# Substitutions in a minibinder against an NHLM bacteriocin transporter

The starting design is a 66-residue minibinder that meets its target with four strands and a helix. The target comes from the peptidase/ATP-binding protein of an NHLM bacteriocin system ABC transporter of Gammaproteobacteria.

Target sequence: MLIIAGGQTIGGKLAEVISGRGAKGATAKSESAGNLEPGNSASTSLPRNGDRLVINQGNLPTCGPNSCAMVLDAAGLKYDIGKLITQSGVTSQGTTLGRLSNTLNQNGLSAQRVAGVSIESTANGNPAIVRMNLERGGHAVVVDGVTIRNGQQVVAIRDPALGRQYFTPINEFKAKFSGEAIFTNGAKK

Starting design: DNFFVPMKNDDFQLVAELFDQGDGSYNLVMVIIYPDGIAKAYYEFVPADRADAVKEFLRELVRENQ

Predicted complex (target, then binder):
């Protein structure tokens, strides 16, 4: 159901609402409907989806260190989310992939920040942390690789902002991907 | 103050969060996940004067699809 009333896509309607075109009637109509909740505090460990941990960062600007926790876990390494937050220097504005890469190496994971890369380079089975573009700033997610699903090439994502695992069509992923990533190569010797 | 939306029906799961940037603006992360796990993702900046309208749009989207 990507279409809303009047035949408009959700993306198109969202863009109108953000811009202010045609969205005037929404003020002061408050809450109630459905599953609206405050964001969760601090990282909450969720049950695994398959063999990989998915963490929900809650209402904190901690997508970076929570992505670090998920790749450390996948490598069989221990982690402490408070320590990761401190080591990565997260502020209300988040942190950088450079700081996150250093944090991973400080916690025993072989990790390298790269830029200008294609996501197909992650097909080696080790998870990567990637920066998705926002119009202002960015969002870190974990990519577990590129695969085929229902005949479509997709990117496997664990997203700490939502505490969810999902698969995005590769062309849609590429439209949002910054080209900046941290490749991981397993635990250090 | 963040604003989190989890919703699921037989056709899809919608999960969205507005991350408060400290100045009344938000970064929106929203994903619509279909039963095969394929998803459509939205990453959008929301100016402070549009925040209430975006929140209401999300509430309406939930109401219309439950």
């Amino acid at each position: 159901m990507l279409i809303i009333a009047g035949g408009q896509t959700i993306g198109g309607k969202l863009a109108e609402v953000i811009s202010g075109r045609g969205a005037k009637g929404a003020t002061a109509k408050s809450e109630s409907a459905g599953n609206l909740e405050p964001g969760n505090s601090a990282s909450t460990s969720l049950p695994r989806n398959g063999d990989r941990l998915v963490i929900n960062q809650g209402n904190l600007p901690t997508c970076g260190p929570n992505s670090c926790a998920m790749v450390l876990d996948a490598a069989g390494l221990k982690y402490d989310i408070g320590k990761l937050i401190t080591q990565s220097g997260v502020t209300s504005q988040g942190t950088t992939l450079g700081r996150l890469s250093n944090t991973l190496n400080q916690n025993g994971l072989s990790a390298q920040r790269v830029a200008g890369v294609s996501i197909e380079s992650t097909a080696n089975g080790n998870p990567a942390i990637v920066r998705m573009n926002l119009e202002r700033g960015g969002h870190a997610v974990v990519v577990d690789g590129v695969t085929i699903r229902n005949g479509q090439q997709v990117v496997a994502i664990r997203d700490p902002a939502l505490g969810r695992q999902y698969f995005t069509p590769i062309n849609e992923f590429k439209a949002k991907f910054s080209g900046e990533a941290i490749f991981t190569n397993g635990a250090k010797k | 103050d963040n604003f989190f939306v989890p919703m699921k029906n037989d056709d899809f799961q919608l999960v969205a969060e507005l991350f408060d940037q400290g100045d009344g603006s938000y970064n929106l992360v929203m994903v619509i996940i279909y039963p095969d796990g394929i998803a459509k993702a939205y990453y959008e900046f929301v100016p402070a004067d549009r925040a209430d309208a975006v929140k209401e749009f999300l509430r309406e989207l939930v109401r219309e699809n439950q």

The binder's fourth strand pairs with a target strand through backbone hydrogen bonds to Phe167. Its second and third strands cover target Ala161, Leu162, Arg164 and Tyr166, while its helix lies along the target helix that carries Ile10, Leu14, Val17 and Ile18.

All structures here are modelled, and binding effects are computed from them rather than measured. Each round alters the best design so far, called the reference, and only improvements are carried forward.

## Round 1: V31A

V31A is predicted to be strongly beneficial and enters the reference. On the third strand, valine touches target Leu162 and Tyr166; alanine keeps only Tyr166, which binder Ala41 now also reaches. The smaller side chain probably lets the sheet settle closer around this ring.

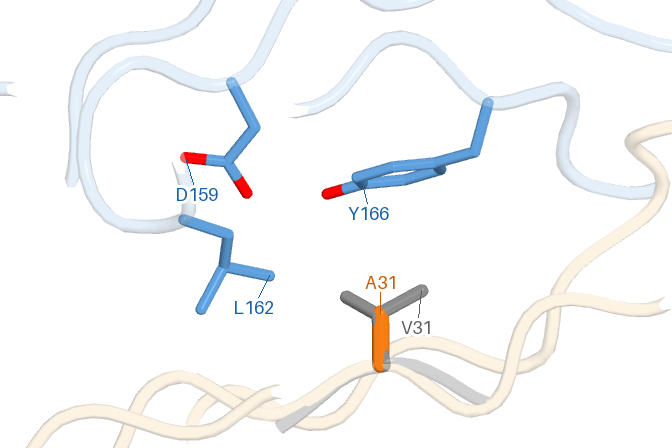
V31A beside target Asp159, Leu162 and Tyr166, with the old side chain gray, the new one orange and the target residues blue. The close-ups each come from a single predicted structure, whose polar contacts are dashed; the discussion ignores those that don't recur across predictions.

## Round 2: F57Y

F57Y is predicted to be neutral, so the reference stands. Either ring at this helix position rests against target Lys13, Leu14 and Val17. The hydroxyl adds a hydrogen bond to the backbone of target Ile10, perhaps offset by contacts lost elsewhere with target Leu2 and Leu14.

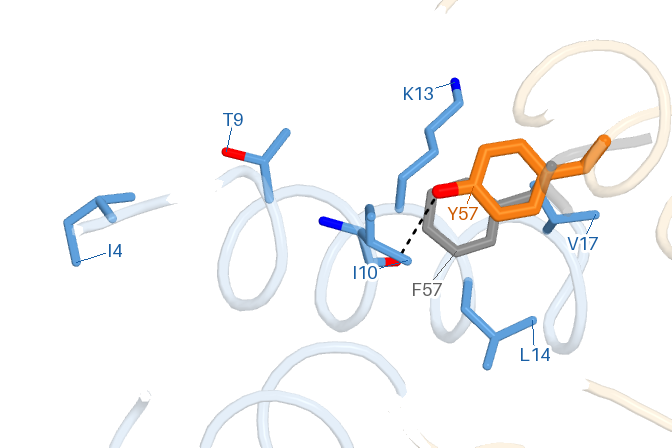
F57Y among target Ile10, Lys13, Leu14 and Val17.

## Round 3: N27D/E44Y/F57Y

The N27D/E44Y/F57Y variant is predicted to bind far more weakly. In the reference, binder Asn27 touches target Leu134 and hydrogen-bonds to the Arg136 backbone, while binder Glu44 meets target Ile18. The variant cannot be placed reliably, so its contacts are unknown. Since F57Y alone is neutral, suspicion falls on the other substitutions or the combination.

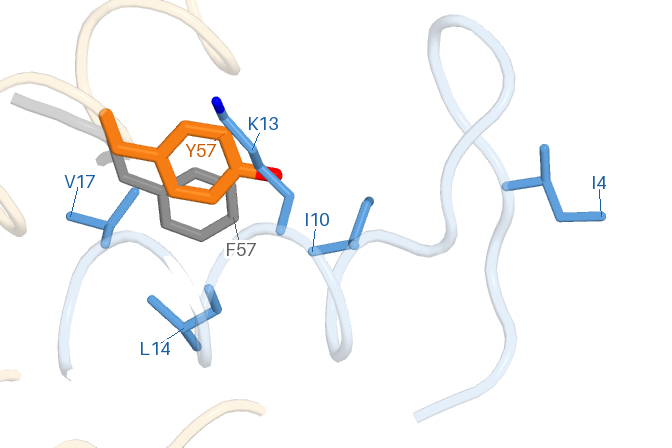
F57Y near target Ile4, Ile10, Lys13, Leu14 and Val17.

## Round 4: E17K

With E17K, the design is predicted to bind more tightly and becomes the reference. Glutamate on the second strand merely touches target Asn59. Lysine reaches target Leu36 and hydrogen-bonds to Asn56 and the backbones of Gly58 and Ala161. Backbone carbonyls can accept hydrogen bonds from an ammonium group but not from a carboxylate, which plausibly explains the gain.

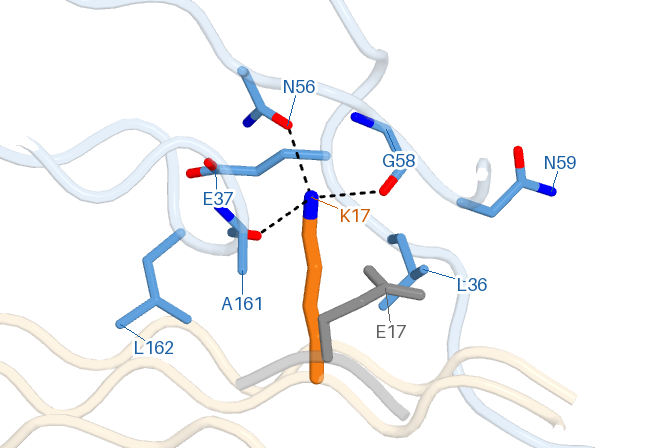
E17K amid target Leu36, Asn56, Gly58, Asn59 and Ala161.

## Round 5: Q13Y/M30V/F57Y

Q13Y/M30V/F57Y is predicted to be strongly deleterious. It removes binder Gln13, which hydrogen-bonds to target Arg164, and shortens binder Met30, which grazes target Ile10, Leu14 and Leu162. Losing the polar partner of Arg164 may matter, but without a trustworthy bound model the cause remains open.

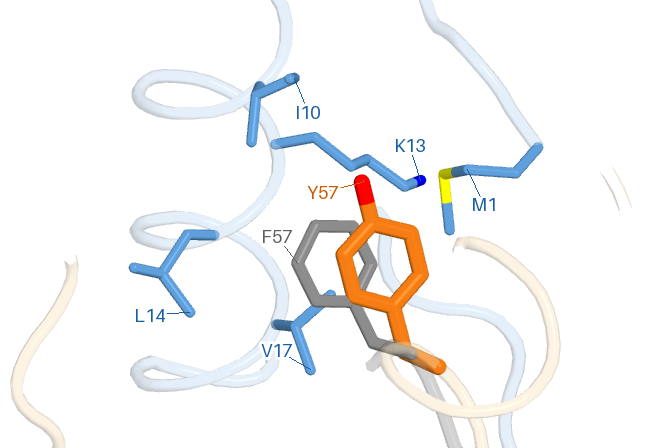
F57Y, laid onto the reference pose, near target Met1, Lys13, Leu14 and Val17.

## Round 6: A39M/P47V/L61V

Much weaker binding is predicted for A39M/P47V/L61V. In the reference, binder Ala39 pairs with target Phe167 beside Tyr166, binder Pro47 brushes target Ile18 from a loop, and binder Leu61 contacts target Ile3 and Ile10. Methionine might crowd the strand pairing, although the variant's placement is too uncertain to show this.

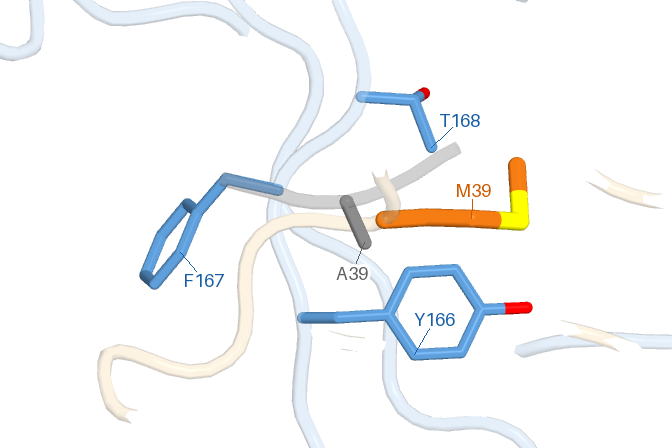
A39M, superimposed on the reference pose, beside target Tyr166, Phe167 and Thr168.

## Round 7: K17N/A41P/Y42F

The combination K17N/A41P/Y42F is predicted to be deleterious. Binder Asn17 keeps the hydrogen bonds to target Gly58 and Ala161 but loses Asn56 and Leu36. On the fourth strand, Pro41 meets target Thr168 instead of Tyr166, and binder Phe42 gives up target Leu14 and a hydrogen bond to the Gly7 backbone. Any of these losses could contribute.

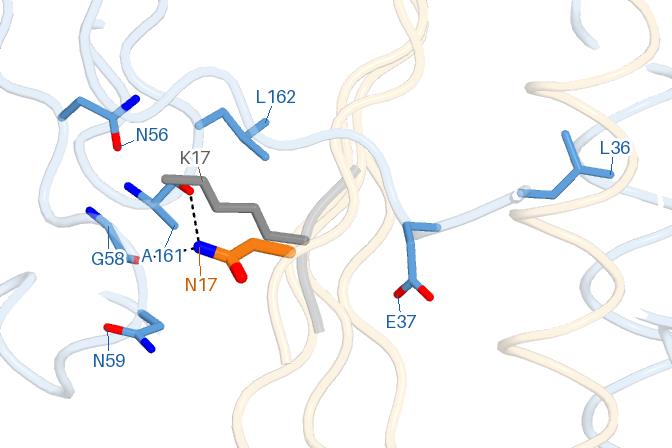
K17N amid target Leu36, Asn56, Gly58 and Ala161.

## Round 8: E60V

E60V leaves predicted binding essentially unchanged. The helix glutamate only grazes target Met1, and valine finds no lasting partner, so there appears to be little to lose or gain.

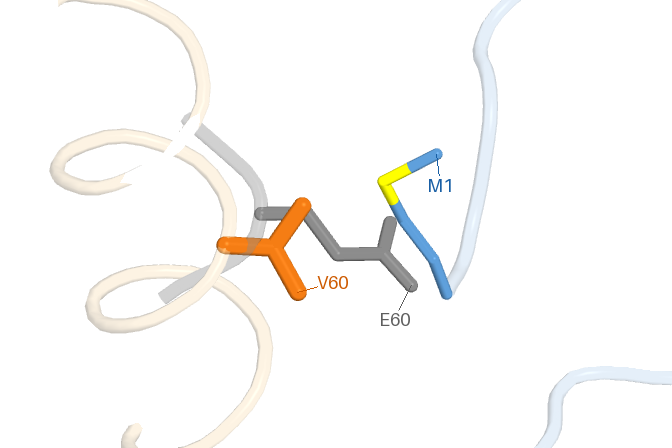
E60V near target Met1.

## Round 9: R63K

R63K is predicted to be neutral. Arginine near the end of the binder's helix has marginal contact with target Glu31; lysine preserves the charge but makes no persistent contact, consistent with a peripheral position.

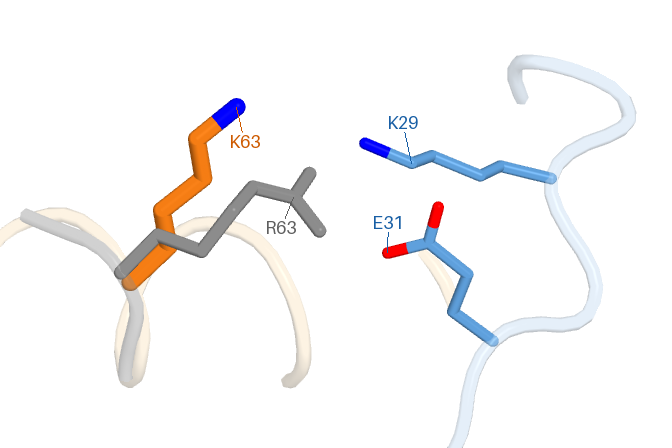
R63K near target Lys29 and Glu31.

## Round 10: F12A/I38W/A39S

F12A/I38W/A39S is predicted to bind far more weakly. Binder Ile38 fits against target Arg149, Val154 and Pro169, whereas tryptophan retains only Pro169. Binder Ser39 preserves the strand pairing and adds a hydrogen bond to the target Phe167 backbone. Position 12 has no stable target contact in either form, though its ring may support the binder's fold. A poor tryptophan fit is plausible but is not tested alone.

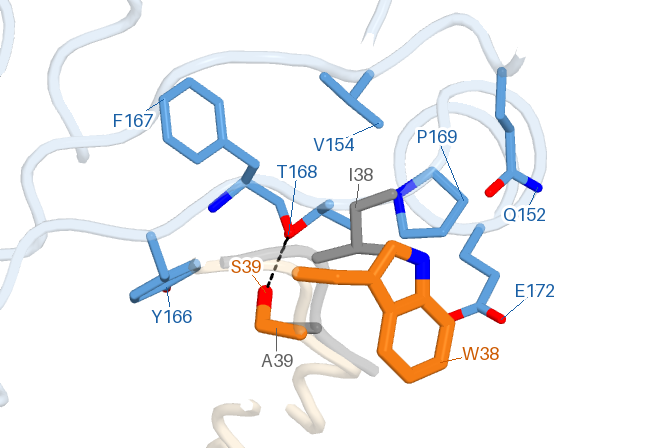
I38W/A39S beside target Val154, Tyr166, Phe167 and Pro169.

## Round 11: A41P

On its own, A41P is predicted to be neutral and is not kept. Proline trades target Tyr166 for Thr168 and makes a backbone hydrogen bond to Lys176. This tolerance suggests that the loss in round 7 involves K17N, Y42F or their interplay with proline.

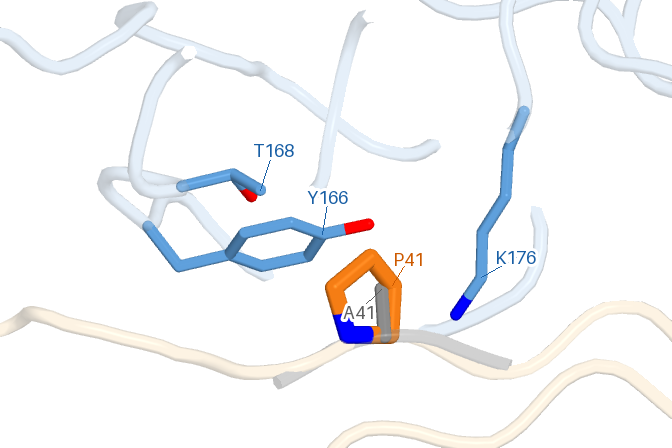
A41P beside target Tyr166, Thr168 and Lys176.

## Round 12: F3Y/A39S/L61H

A strongly deleterious effect is predicted for F3Y/A39S/L61H. All three substitutions add polarity: binder Phe3 lies against target Ala33 and Gly34, binder Ala39 against target Tyr166, and binder Leu61 against target Ile3 and Ile10. Burying polar groups there may be costly, but no dependable pose is available to check this.

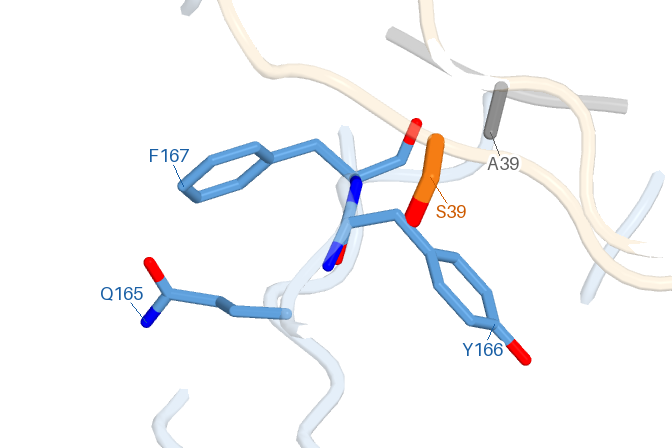
A39S, laid onto the reference pose, beside target Gln165, Tyr166 and Phe167.

## Round 13: R50A

R50A is predicted to bind about as tightly as the reference, which keeps its arginine. Alanine in the helix still touches target Ile18 but loses Gly20 and a hydrogen bond to the Val17 backbone. Those interactions apparently contribute little overall.

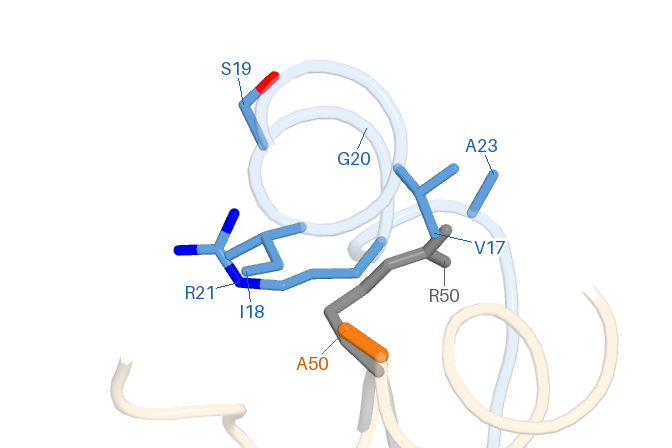
R50A near target Val17, Ile18 and Gly20.

## Round 14: P6S/Q13E/V29I

P6S/Q13E/V29I is predicted to be beneficial, and all three substitutions join the reference. Binder Glu13 turns a hydrogen bond with target Arg164 into a salt bridge. Binder Ile29 offers a larger nonpolar side chain to the same target residues, His139, Ala161 and Leu162, while position 6 remains marginal. Elsewhere, binder Lys17 gains a salt bridge to target Glu37, and binder Tyr43 loses its hydrogen bond to target Tyr166. Charge pairing and fuller packing may both help, but their shares cannot be separated.

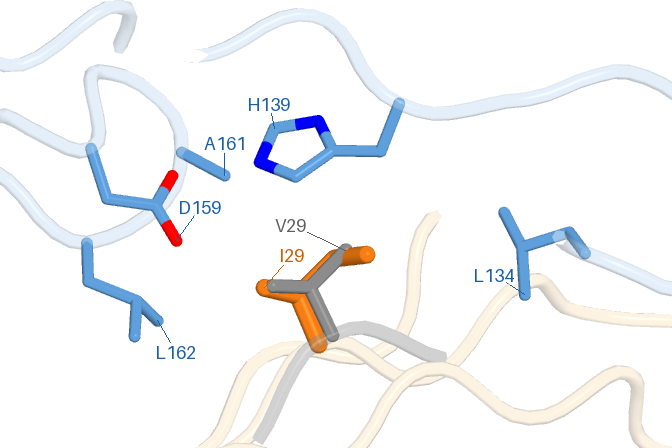
V29I among target His139, Ala161 and Leu162.

## Round 15: E13W

The E13W variant is predicted to bind more weakly. Tryptophan still lies against target Arg164 but cannot form a salt bridge, and the bridge from binder Lys17 to target Glu37 also disappears. Binder Tyr43 regains its hydrogen bond to target Tyr166, apparently too little to compensate.

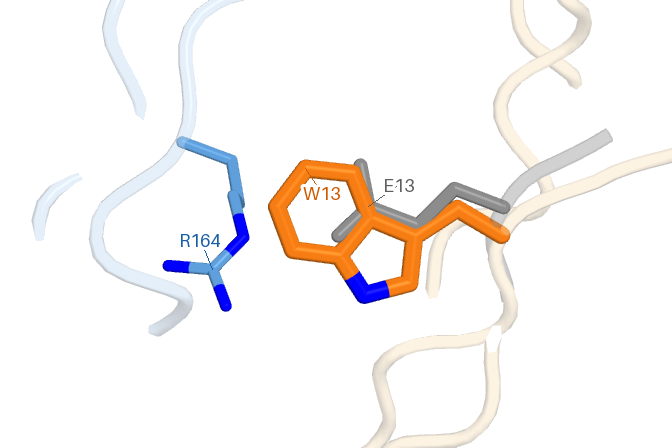
E13W beside target Arg164.

## Round 16: F4V/E13S/E44W

F4V/E13S/E44W is predicted to be severely deleterious. It shrinks binder Phe4, which rests on target Glu37, removes the charged partner of target Arg164, and puts a bulky ring near target Ile18. No convincing bound arrangement emerges, so the loss cannot be traced to particular contacts.

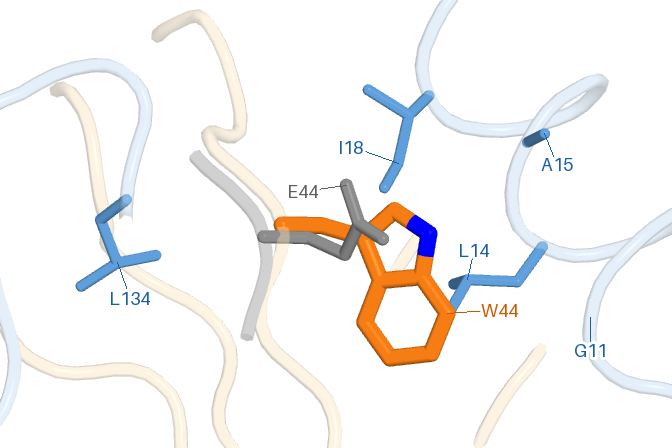
E44W, superimposed on the reference pose, near target Leu14, Ile18 and Leu134.

## The final design: P6S/Q13E/E17K/V29I/V31A

The best design is the reference from round 14, which is predicted to bind far more tightly than the start.

Final design: DNFFVSMKNDDFELVAKLFDQGDGSYNLIMAIIYPDGIAKAYYEFVPADRADAVKEFLRELVRENQ

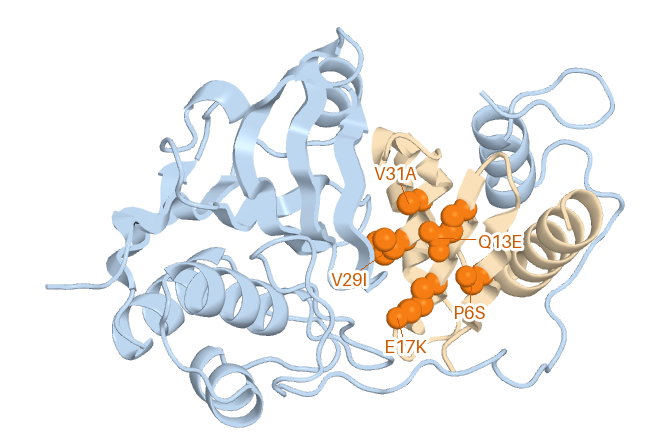
The final complex, with the target pale blue, the binder pale orange and the side chains of P6S/Q13E/E17K/V29I/V31A as orange spheres.

## What the predictions favor

The modelled interface rests on binder Gly37 and Ala39 pairing with target Phe167, flanked by nonpolar contacts. The clearest preference is for alanine over valine at binder position 31, facing target Tyr166. The predictions also favor lysine at 17, donating hydrogen bonds to target Asn56, Gly58 and Ala161, and glutamate at 13, opposite target Arg164. The best design has aliphatic side chains at 29, 38 and 61, although these positions are varied only in combinations.

Tryptophan at binder position 13 is disfavored. More tentatively, so are bulky residues at 38, 39 and 44 and polar ones at 39 and 61, which occur only in combinations predicted to bind far more weakly. The single substitutions tried at helix positions 50, 57, 60 and 63 change little, even when a hydrogen bond is added or removed. The predictions instead reward a close fit and complementary polar groups on the binder's sheet.